The site on the CRISPR-associated endoribonuclease Cas2 posed a mixed chemical problem: a binder had to cover an exposed aromatic side chain on a helical surface while accommodating the acidic and basic groups beside it. The binder was a 115-residue nanobody. Every structure and binding outcome here was computed, and none was measured.

Target sequence: MKNMRCIYVVYDIQDDGLRSNLANILLFYGLHRVQYSVFNGLISMEDKYNLLREINSLSIGKEDKIHIFDLCKNCMSNAIMIGKIDEGKEHIIF

Starting nanobody: QVQLVESGGALVQPGGSLRLSCAASGFTLSFYDMRWYRQAPGKEREWVAGMKSSSGSTSYEDSVKGRFTISRDDARNTVYLQMNSLKPEDTAVYYCNVFIGDVYWGQGTQVTVSS

Co-folded model of the target and the binder:
Amino acid sequence: MKNMRCIYVVYDIQDDGLRSNLANILLFYGLHRVQYSVFNGLISMEDKYNLLREINSLSIGKEDKIHIFDLCKNCMSNAIMIGKIDEGKEHIIF
Amino acid sequence: QVQLVESGGALVQPGGSLRLSCAASGFTLSFYDMRWYRQAPGKEREWVAGMKSSSGSTSYEDSVKGRFTISRDDARNTVYLQMNSLKPEDTAVYYCNVFIGDVYWGQGTQVTVSS
């Protein structure tokens, strides 16, 4: 029931089509875009497994990078975010 | 062999409604997450709606929330997209997909919203 993880996904993808595809996958799993190449949100452990399997199936280029940070609630509550929050959306509500 | 076939696309007026179907064969649809995407001319394919196999929970892209509803019929091995209050910007080819080790797409069905 409450096996939710807060994750950040940060990426640098050269190909426009692949970059758009990754963003669509992240949206389906319930993550929110917080910067051009940064998504975060709450995800169940099952959904996290499925997300990782799907990301691993992508044929990324040799210059591409995808980093996924799994944060505890306490760690996330201590995060400092400077700048404008995305219009009409909350980042993460704990 | 995994196969997805979309149908139901049509020309409709703004404000109209349309139901798309995605018939699956070669796998049991309820065991996998099912998704609808769309691609307008000259644009990248974008995710529209999804249904999780484990919980049956549904999710939607912001621009379609409250207007589109994803559902499934396990007996027919088919997922649907009910589209209400259609707008010209909904004009696109609509695809369903599934990820089973690899991603599989249907051939798409054209929806055109125009006066």
């Amino acid at each position: 029931m409450k096996n939710m993880r807060c994750i950040y996904v940060v990426y640098d993808i050269q190909d426009d089509g692949l970059r758009s595809n990754l963003a669509n996958i992240l949206l389906f799993y319930g993550l929110h875009r917080v910067q051009y190449s940064v998504f975060n949100g709450l995800i169940s452990m099952e959904d996290k497994y499925n997300l990782l399997r799907e990301i691993n199936s992508l044929s990324i280029g040799k210059e591409d990078k995808i980093h996924i940070f799994d944060l505890c609630k306490n760690c996330m509550s201590n995060a400092i975010m400077i700048g404008k929050i995305d219009e009409g959306k909350e980042h993460i509500i704990f | 062999q995994v196969q997805l076939v979309e149908s139901g696309g049509a020309l409709v007026q703004p404000g109209g409604s349309l139901r798309l179907s995605c018939a699956a064969s070669g796998f049991t649809l309820s065991f996998y997450d099912m998704r609808w995407y769309r691609q307008a001319p000259g644009k990248e394919r974008e995710w529209v709606a999804g249904m999780k196999s484990s919980s049956g929970s549904t999710s939607y892209e912001d621009s379609v929330k409250g207007r589109f509803t994803i559902s499934r019929d396990d007996a027919r091995n088919t997922v649907y997209l009910q589209m209400n209050s259609l707008k010209p910007e909904d004009t696109a080819v609509y695809y369903c997909n599934v990820f089973i080790g690899d991603v599989y797409w249907g051939q798409g069905t054209q929806v055109t919203v125009s006066s």

Numbering runs sequentially along each chain. Initially, binder Asp33, Arg35, Trp47 and Lys52 surrounded target Phe28, the framework met target Ser20, Asn24 and Leu27, and Phe99 in CDR3 lay against a neighbouring target helix. Each design was built from and compared with the reference, the best design up to that point.

## Design 1

Arginine 35 was changed to glycine and glycine 101 to glutamate. The arginine had contacted target Phe28 and formed a salt bridge with Glu54; the glycine had grazed target Arg53 and Ser57. Under these changes, predicted binding was far worse. No reliable complex emerged, possibly because the bridge was removed while negative charge was added.

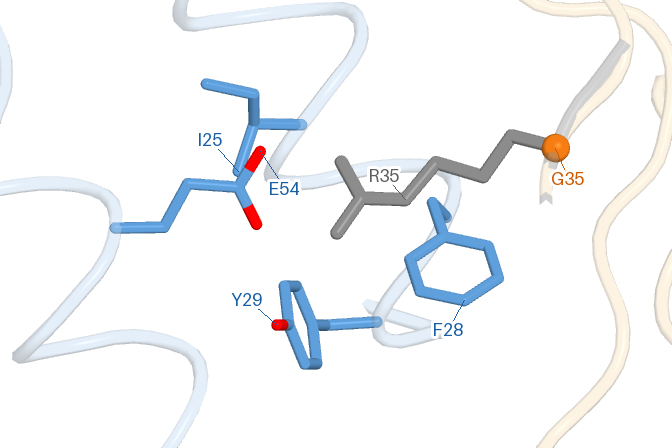
Arginine 35 to glycine, overlaid on the earlier pose near Phe28 and Glu54, with the old residue gray, the new orange and the target's blue. In every panel, a dashed line is a polar contact in that particular model; the description keeps to bonds found in a majority of the models.

## Design 2

Aspartate 33 and glycine 50 were both changed to isoleucine. The first had rested on target Phe28, which the second only brushed. Judged against the reference, the modelled hold was far looser. The binder could not be placed confidently; two branched side chains may have crowded the ring.

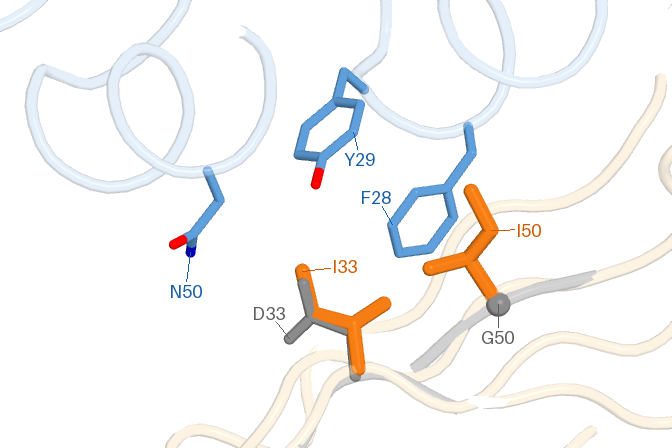
Aspartate 33 and glycine 50 to isoleucine, overlaid near target Phe28 and Tyr29.

## Design 3

Methionine 34, marginally touching target Phe28, was changed to phenylalanine, and phenylalanine 99, lying against target Arg53, Glu54 and Ser57, to lysine. In this variant, predicted recognition was far poorer. The pose was uncertain, perhaps because a flat ring gave way to a positive charge beside target Arg53.

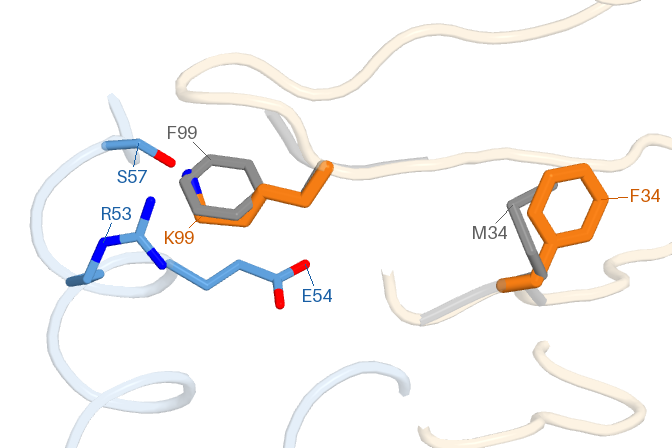
Methionine 34 to phenylalanine and phenylalanine 99 to lysine, overlaid near target Arg53 and Glu54.

## Design 4

Arginine 35 to valine and phenylalanine 99 to arginine replaced two residues that contacted target Glu54. This form was predicted to grip far less tightly. No dependable pose remained, suggesting that the new arginine could not stand in for the original salt bridge and ring.

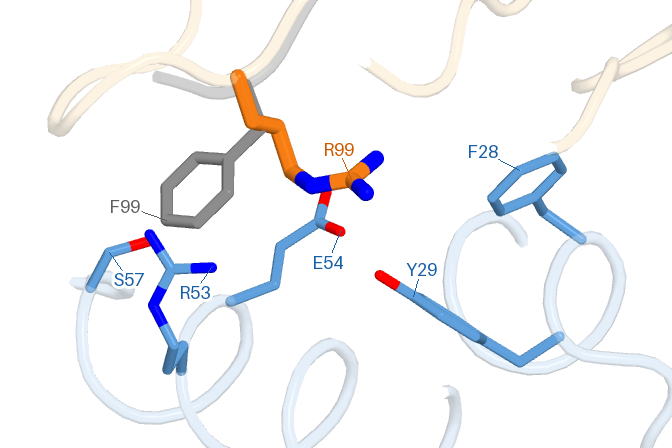
Phenylalanine 99 to arginine, overlaid near target Arg53, Glu54 and Ser57.

## Design 5

Serine 54, which skimmed target Glu46, was changed to asparagine, and phenylalanine 99, on the target's Arg53 helix, to leucine. With both applied, computed binding went down sharply. The contacts were unresolved; leucine, although hydrophobic, may have covered the helix less well than a ring.

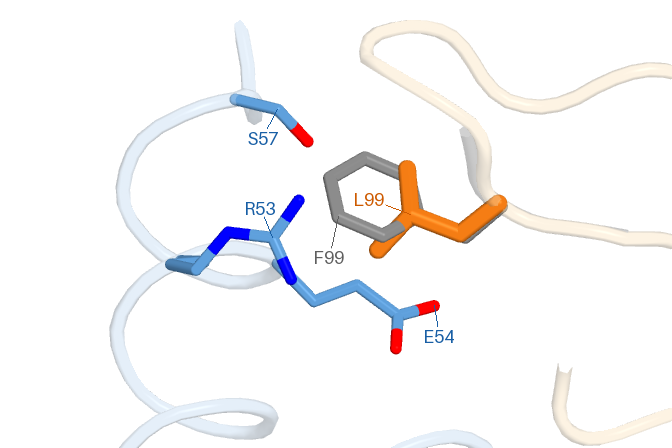
Phenylalanine 99 to leucine, overlaid near target Arg53, Glu54 and Ser57.

## Design 6

Arginine 35 to valine was paired with phenylalanine 99 to glutamine, again replacing both partners of target Glu54. Following these changes, the binder was expected to bind far less tightly. It found no convincing pose, plausibly for lack of both charge pairing and aromatic packing.

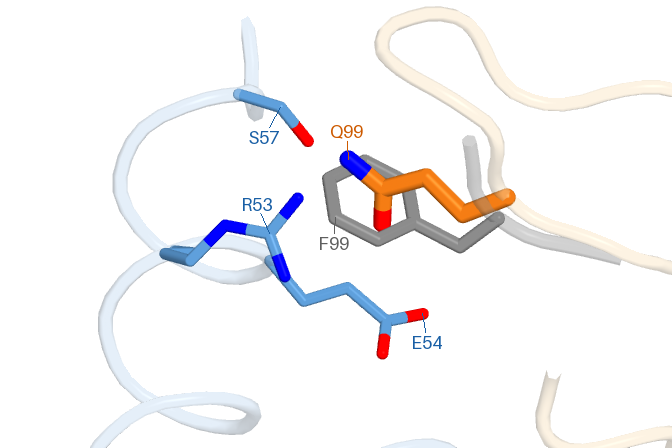
Phenylalanine 99 to glutamine, overlaid near target Arg53, Glu54 and Ser57.

## Design 7

Glycine 50 to phenylalanine and serine 54 to threonine altered faint contacts with target Phe28 and Glu46, respectively. Under this pair, predicted binding was far worse. No trustworthy interface formed, and position 50 may have lacked room for a ring.

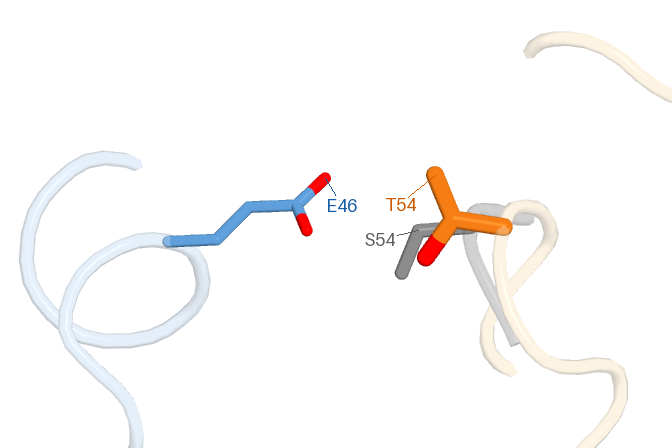
Serine 54 to threonine, overlaid near target Glu46.

## Design 8

Glycine 50, beside target Phe28, was changed to arginine, and phenylalanine 99, against target Arg53, Glu54 and Ser57, to tyrosine. Relative to the reference, the computed hold was far looser. The pose was unresolved, and either the arginine's bulk or the added hydroxyl could have been responsible.

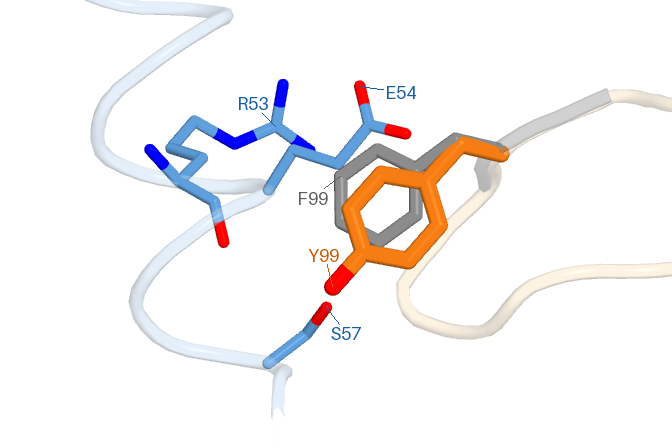
Phenylalanine 99 to tyrosine, overlaid near target Arg53, Glu54 and Ser57.

## Design 9

Serine 54 was changed to histidine and serine 55 to aspartate. The former had just reached target Glu46; the latter had no regular partner. In this variant, predicted recognition was better, and it became the reference. Binder His54 lay against Glu46, probably through its longer reach, while binder Asp55 made no persistent contact. Their contributions could not be separated.

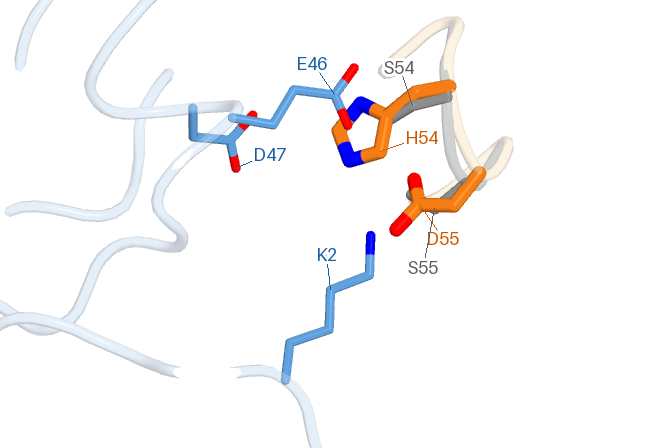
Serine 54 to histidine and serine 55 to aspartate, near target Lys2, Glu46 and Asp47.

## Design 10

Phenylalanine 99, on target Arg53, Glu54 and Ser57, was changed to leucine, and glycine 101, grazing Ser57, to proline. This form was modelled to grip less tightly. The binder shifted: its Leu99 met target Asn50, its Pro101 met Arg53, and its Arg35 gained a hydrogen bond to Tyr29 and packing against Glu54. However, several framework contacts with target Ser20 and Asn24 disappeared, and binder Asp33 approached the like-charged target Asp47, which probably outweighed those gains.

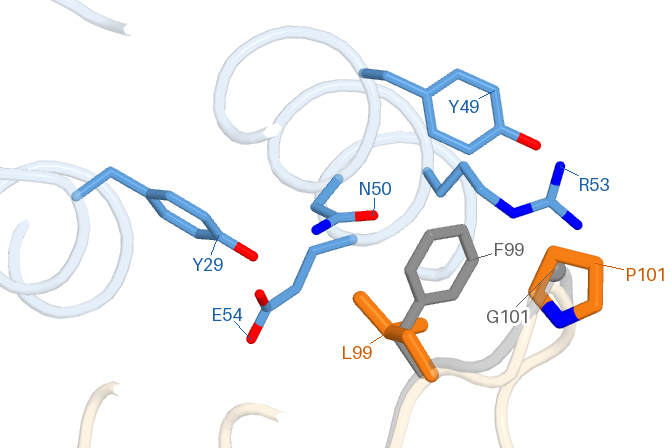
Phenylalanine 99 to leucine and glycine 101 to proline near target Asn50 and Arg53, with the old binder overlaid on the new pose.

## Design 11

Methionine 34, at the edge of target Phe28, was changed to leucine, and histidine 54, against target Glu46, to serine. With both applied, predicted binding went down. The new residues kept those contacts, and binder Asp33 gained a hydrogen bond to target Tyr29, so the contacts did not explain the decline.

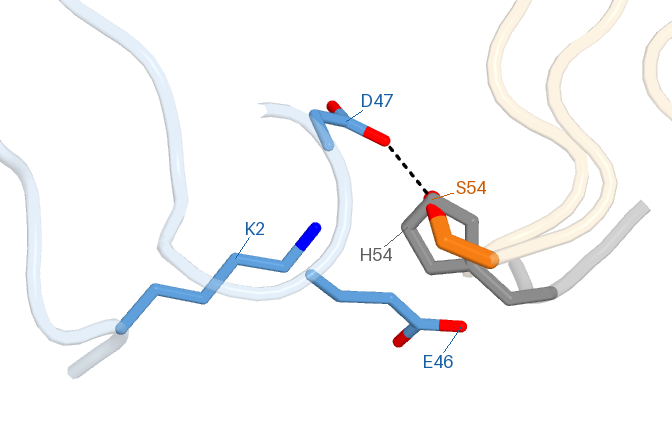
Histidine 54 to serine, near target Lys2, Glu46 and Asp47.

## Design 12

Aspartate 33 to serine and serine 59 to glycine shortened residues in full and slight contact, respectively, with target Phe28. Following these changes, the binder was expected to bind far less tightly. Its placement was unreliable, perhaps reflecting thinner cover around the ring or a looser backbone.

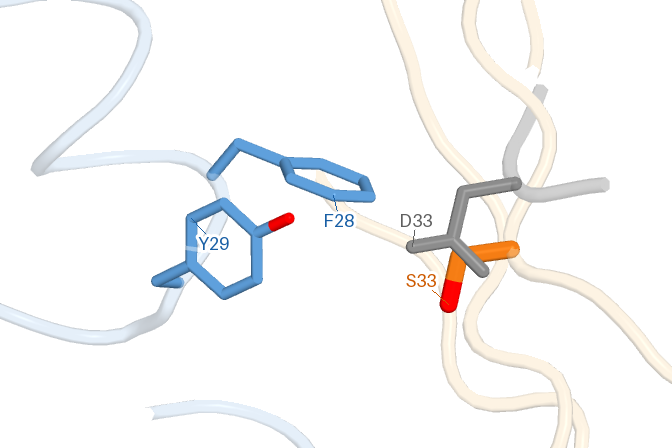
Aspartate 33 to serine, near target Phe28 and Tyr29.

## Design 13

Arginine 35 was changed to tyrosine and phenylalanine 99 to glutamate; both had contacted target Glu54. Under these changes, modelled binding was far worse. No credible complex appeared, plausibly because Glu54 lost a positive partner and faced a negative one.

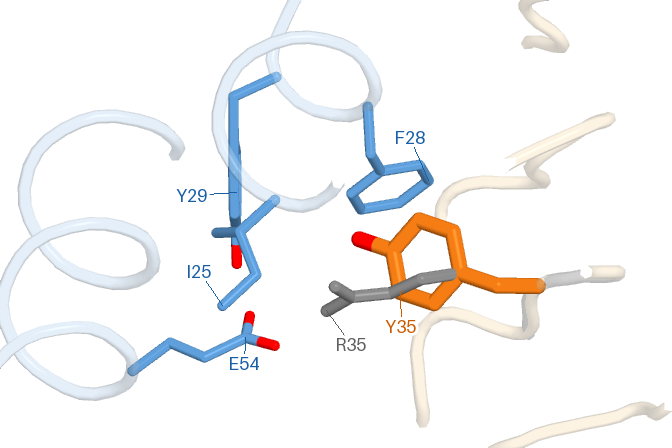
Arginine 35 to tyrosine, overlaid near target Phe28 and Glu54.

## Design 14

Arginine 35, spanning target Phe28 and Glu54, was changed to isoleucine, and phenylalanine 99, also on Glu54, to histidine. Judged against the reference, the predicted hold was far looser. The interface was undefined, suggesting that a hydrocarbon and a smaller polar ring could not replace the original pair.

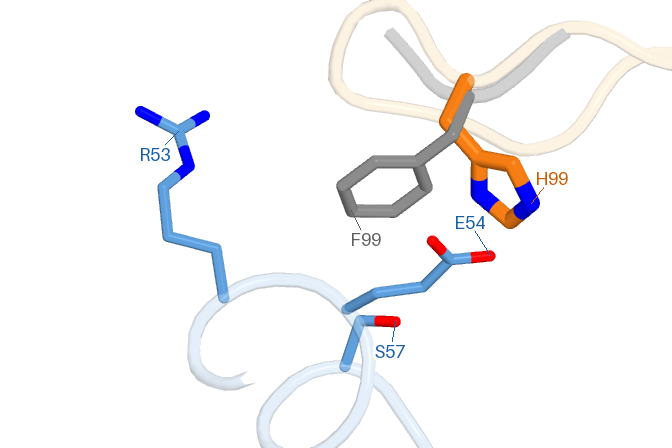
Phenylalanine 99 to histidine, overlaid near target Arg53, Glu54 and Ser57.

## Design 15

Serine 59, which brushed target Phe28, was changed to lysine, and phenylalanine 99, on the target's Arg53 helix, to tyrosine. In this variant, computed recognition was far poorer, with no settled pose. The hydroxyl may have fitted poorly, although tyrosine was again not tested alone.

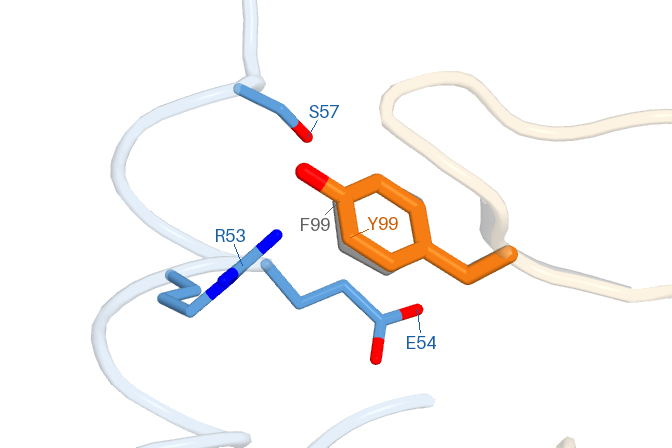
Phenylalanine 99 to tyrosine, overlaid near target Arg53, Glu54 and Ser57.

## Design 16

Aspartate 33 was changed to phenylalanine and lysine 52 to glutamine. Both had flanked target Phe28, and the lysine had paired with target Asp47. This form was predicted to grip far less tightly. No contacts could be assigned; crowding and the lost salt bridge were both plausible causes.

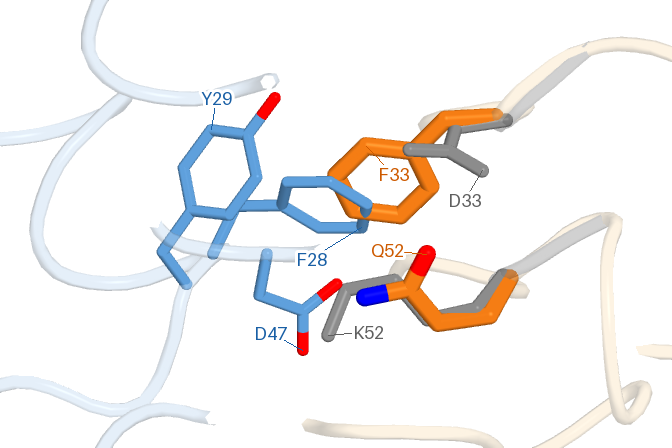
Aspartate 33 to phenylalanine and lysine 52 to glutamine, overlaid near target Phe28 and Asp47.

## Design 17

Aspartate 33, against target Phe28, was changed to asparagine, and glycine 50, scarcely touching that ring, to glutamate. With both applied, predicted binding fell steeply. The pose was indeterminate, possibly because glutamate put bulk and charge into a confined space.

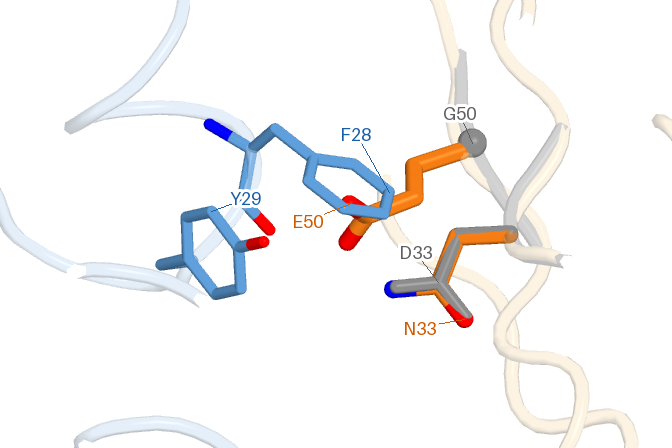
Aspartate 33 to asparagine and glycine 50 to glutamate, overlaid near target Phe28 and Tyr29.

## Design 18

Aspartate 33 to asparagine was combined with glycine 101 to threonine. The aspartate had rested on target Phe28, and the glycine had grazed target Ser57. Following these changes, the binder was predicted to bind more tightly and became the reference. Its Asn33 stayed on Phe28, its Thr101 lightly touched target Arg53 and Ser57, and its Ile100 gained a backbone hydrogen bond to Arg53. Threonine may have steadied CDR3, while asparagine removed charge near an acidic surface. The result also pointed to the glutamate as the likelier liability in design 17.

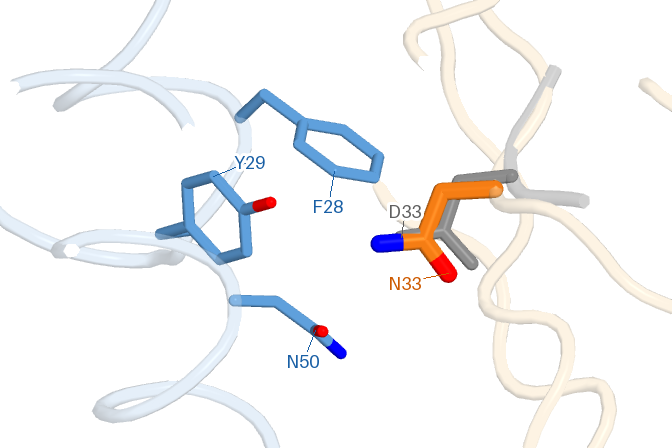
Aspartate 33 to asparagine, near target Phe28, Tyr29 and Asn50.

## Design 19

Phenylalanine 31 was changed to serine and valine 103 to proline; neither had consistently touched the target. Under these changes, predicted binding was better, and both were kept. The new residues also lacked lasting contacts, leaving the gain unexplained, although an effect on loop shape was possible.

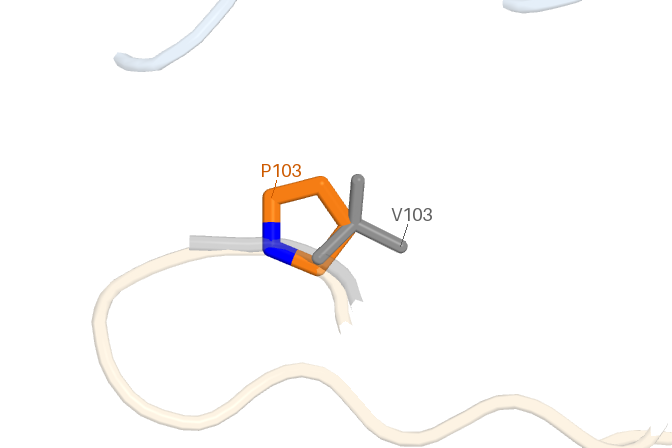
Valine 103 to proline, with no target residue close enough to draw.

## The resulting interface

Design 19 was the best overall, with a confidently modelled interface and far better predicted binding than the start. It carried Ser31, Asn33, His54, Asp55, Thr101 and Pro103.

Final nanobody: QVQLVESGGALVQPGGSLRLSCAASGFTLSSYNMRWYRQAPGKEREWVAGMKSHDGSTSYEDSVKGRFTISRDDARNTVYLQMNSLKPEDTAVYYCNVFITDPYWGQGTQVTVSS

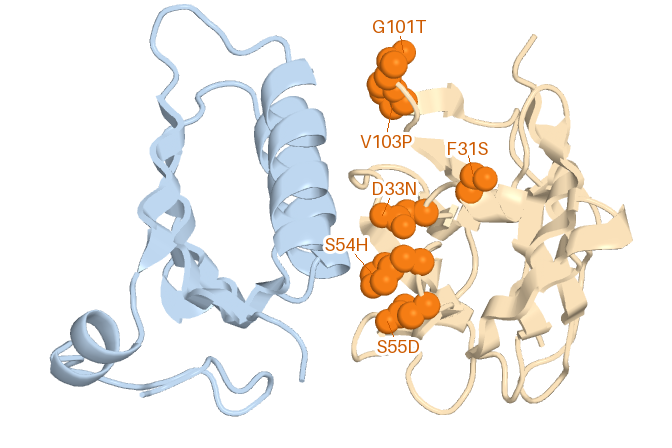
The final complex, with the target pale blue, the binder pale orange and the changed side chains as orange spheres.

The predictions favored enclosing target Phe28 with binder Asn33, Arg35, Trp47 and Lys52, and matching the surrounding charges. Binder Arg35, Lys52 and Asp55 formed salt bridges with target Glu54, Asp47 and Lys2, respectively, while binder His54 lay on target Glu46. They also favored an unsubstituted phenyl ring at binder position 99, a backbone hydrogen bond from binder Ile100 to target Arg53, and framework Tyr37, Glu44, Arg45 and Trp47 seated around target Ser20 and Asn24.

The changes to avoid in the binder were replacing Arg35 or Phe99 and enlarging Gly50, since every such design had poorer predicted binding. At position 33, only the similarly sized asparagine appeared as a replacement in an improved design. Because all changes came in pairs, these preferences for individual positions remained inferences.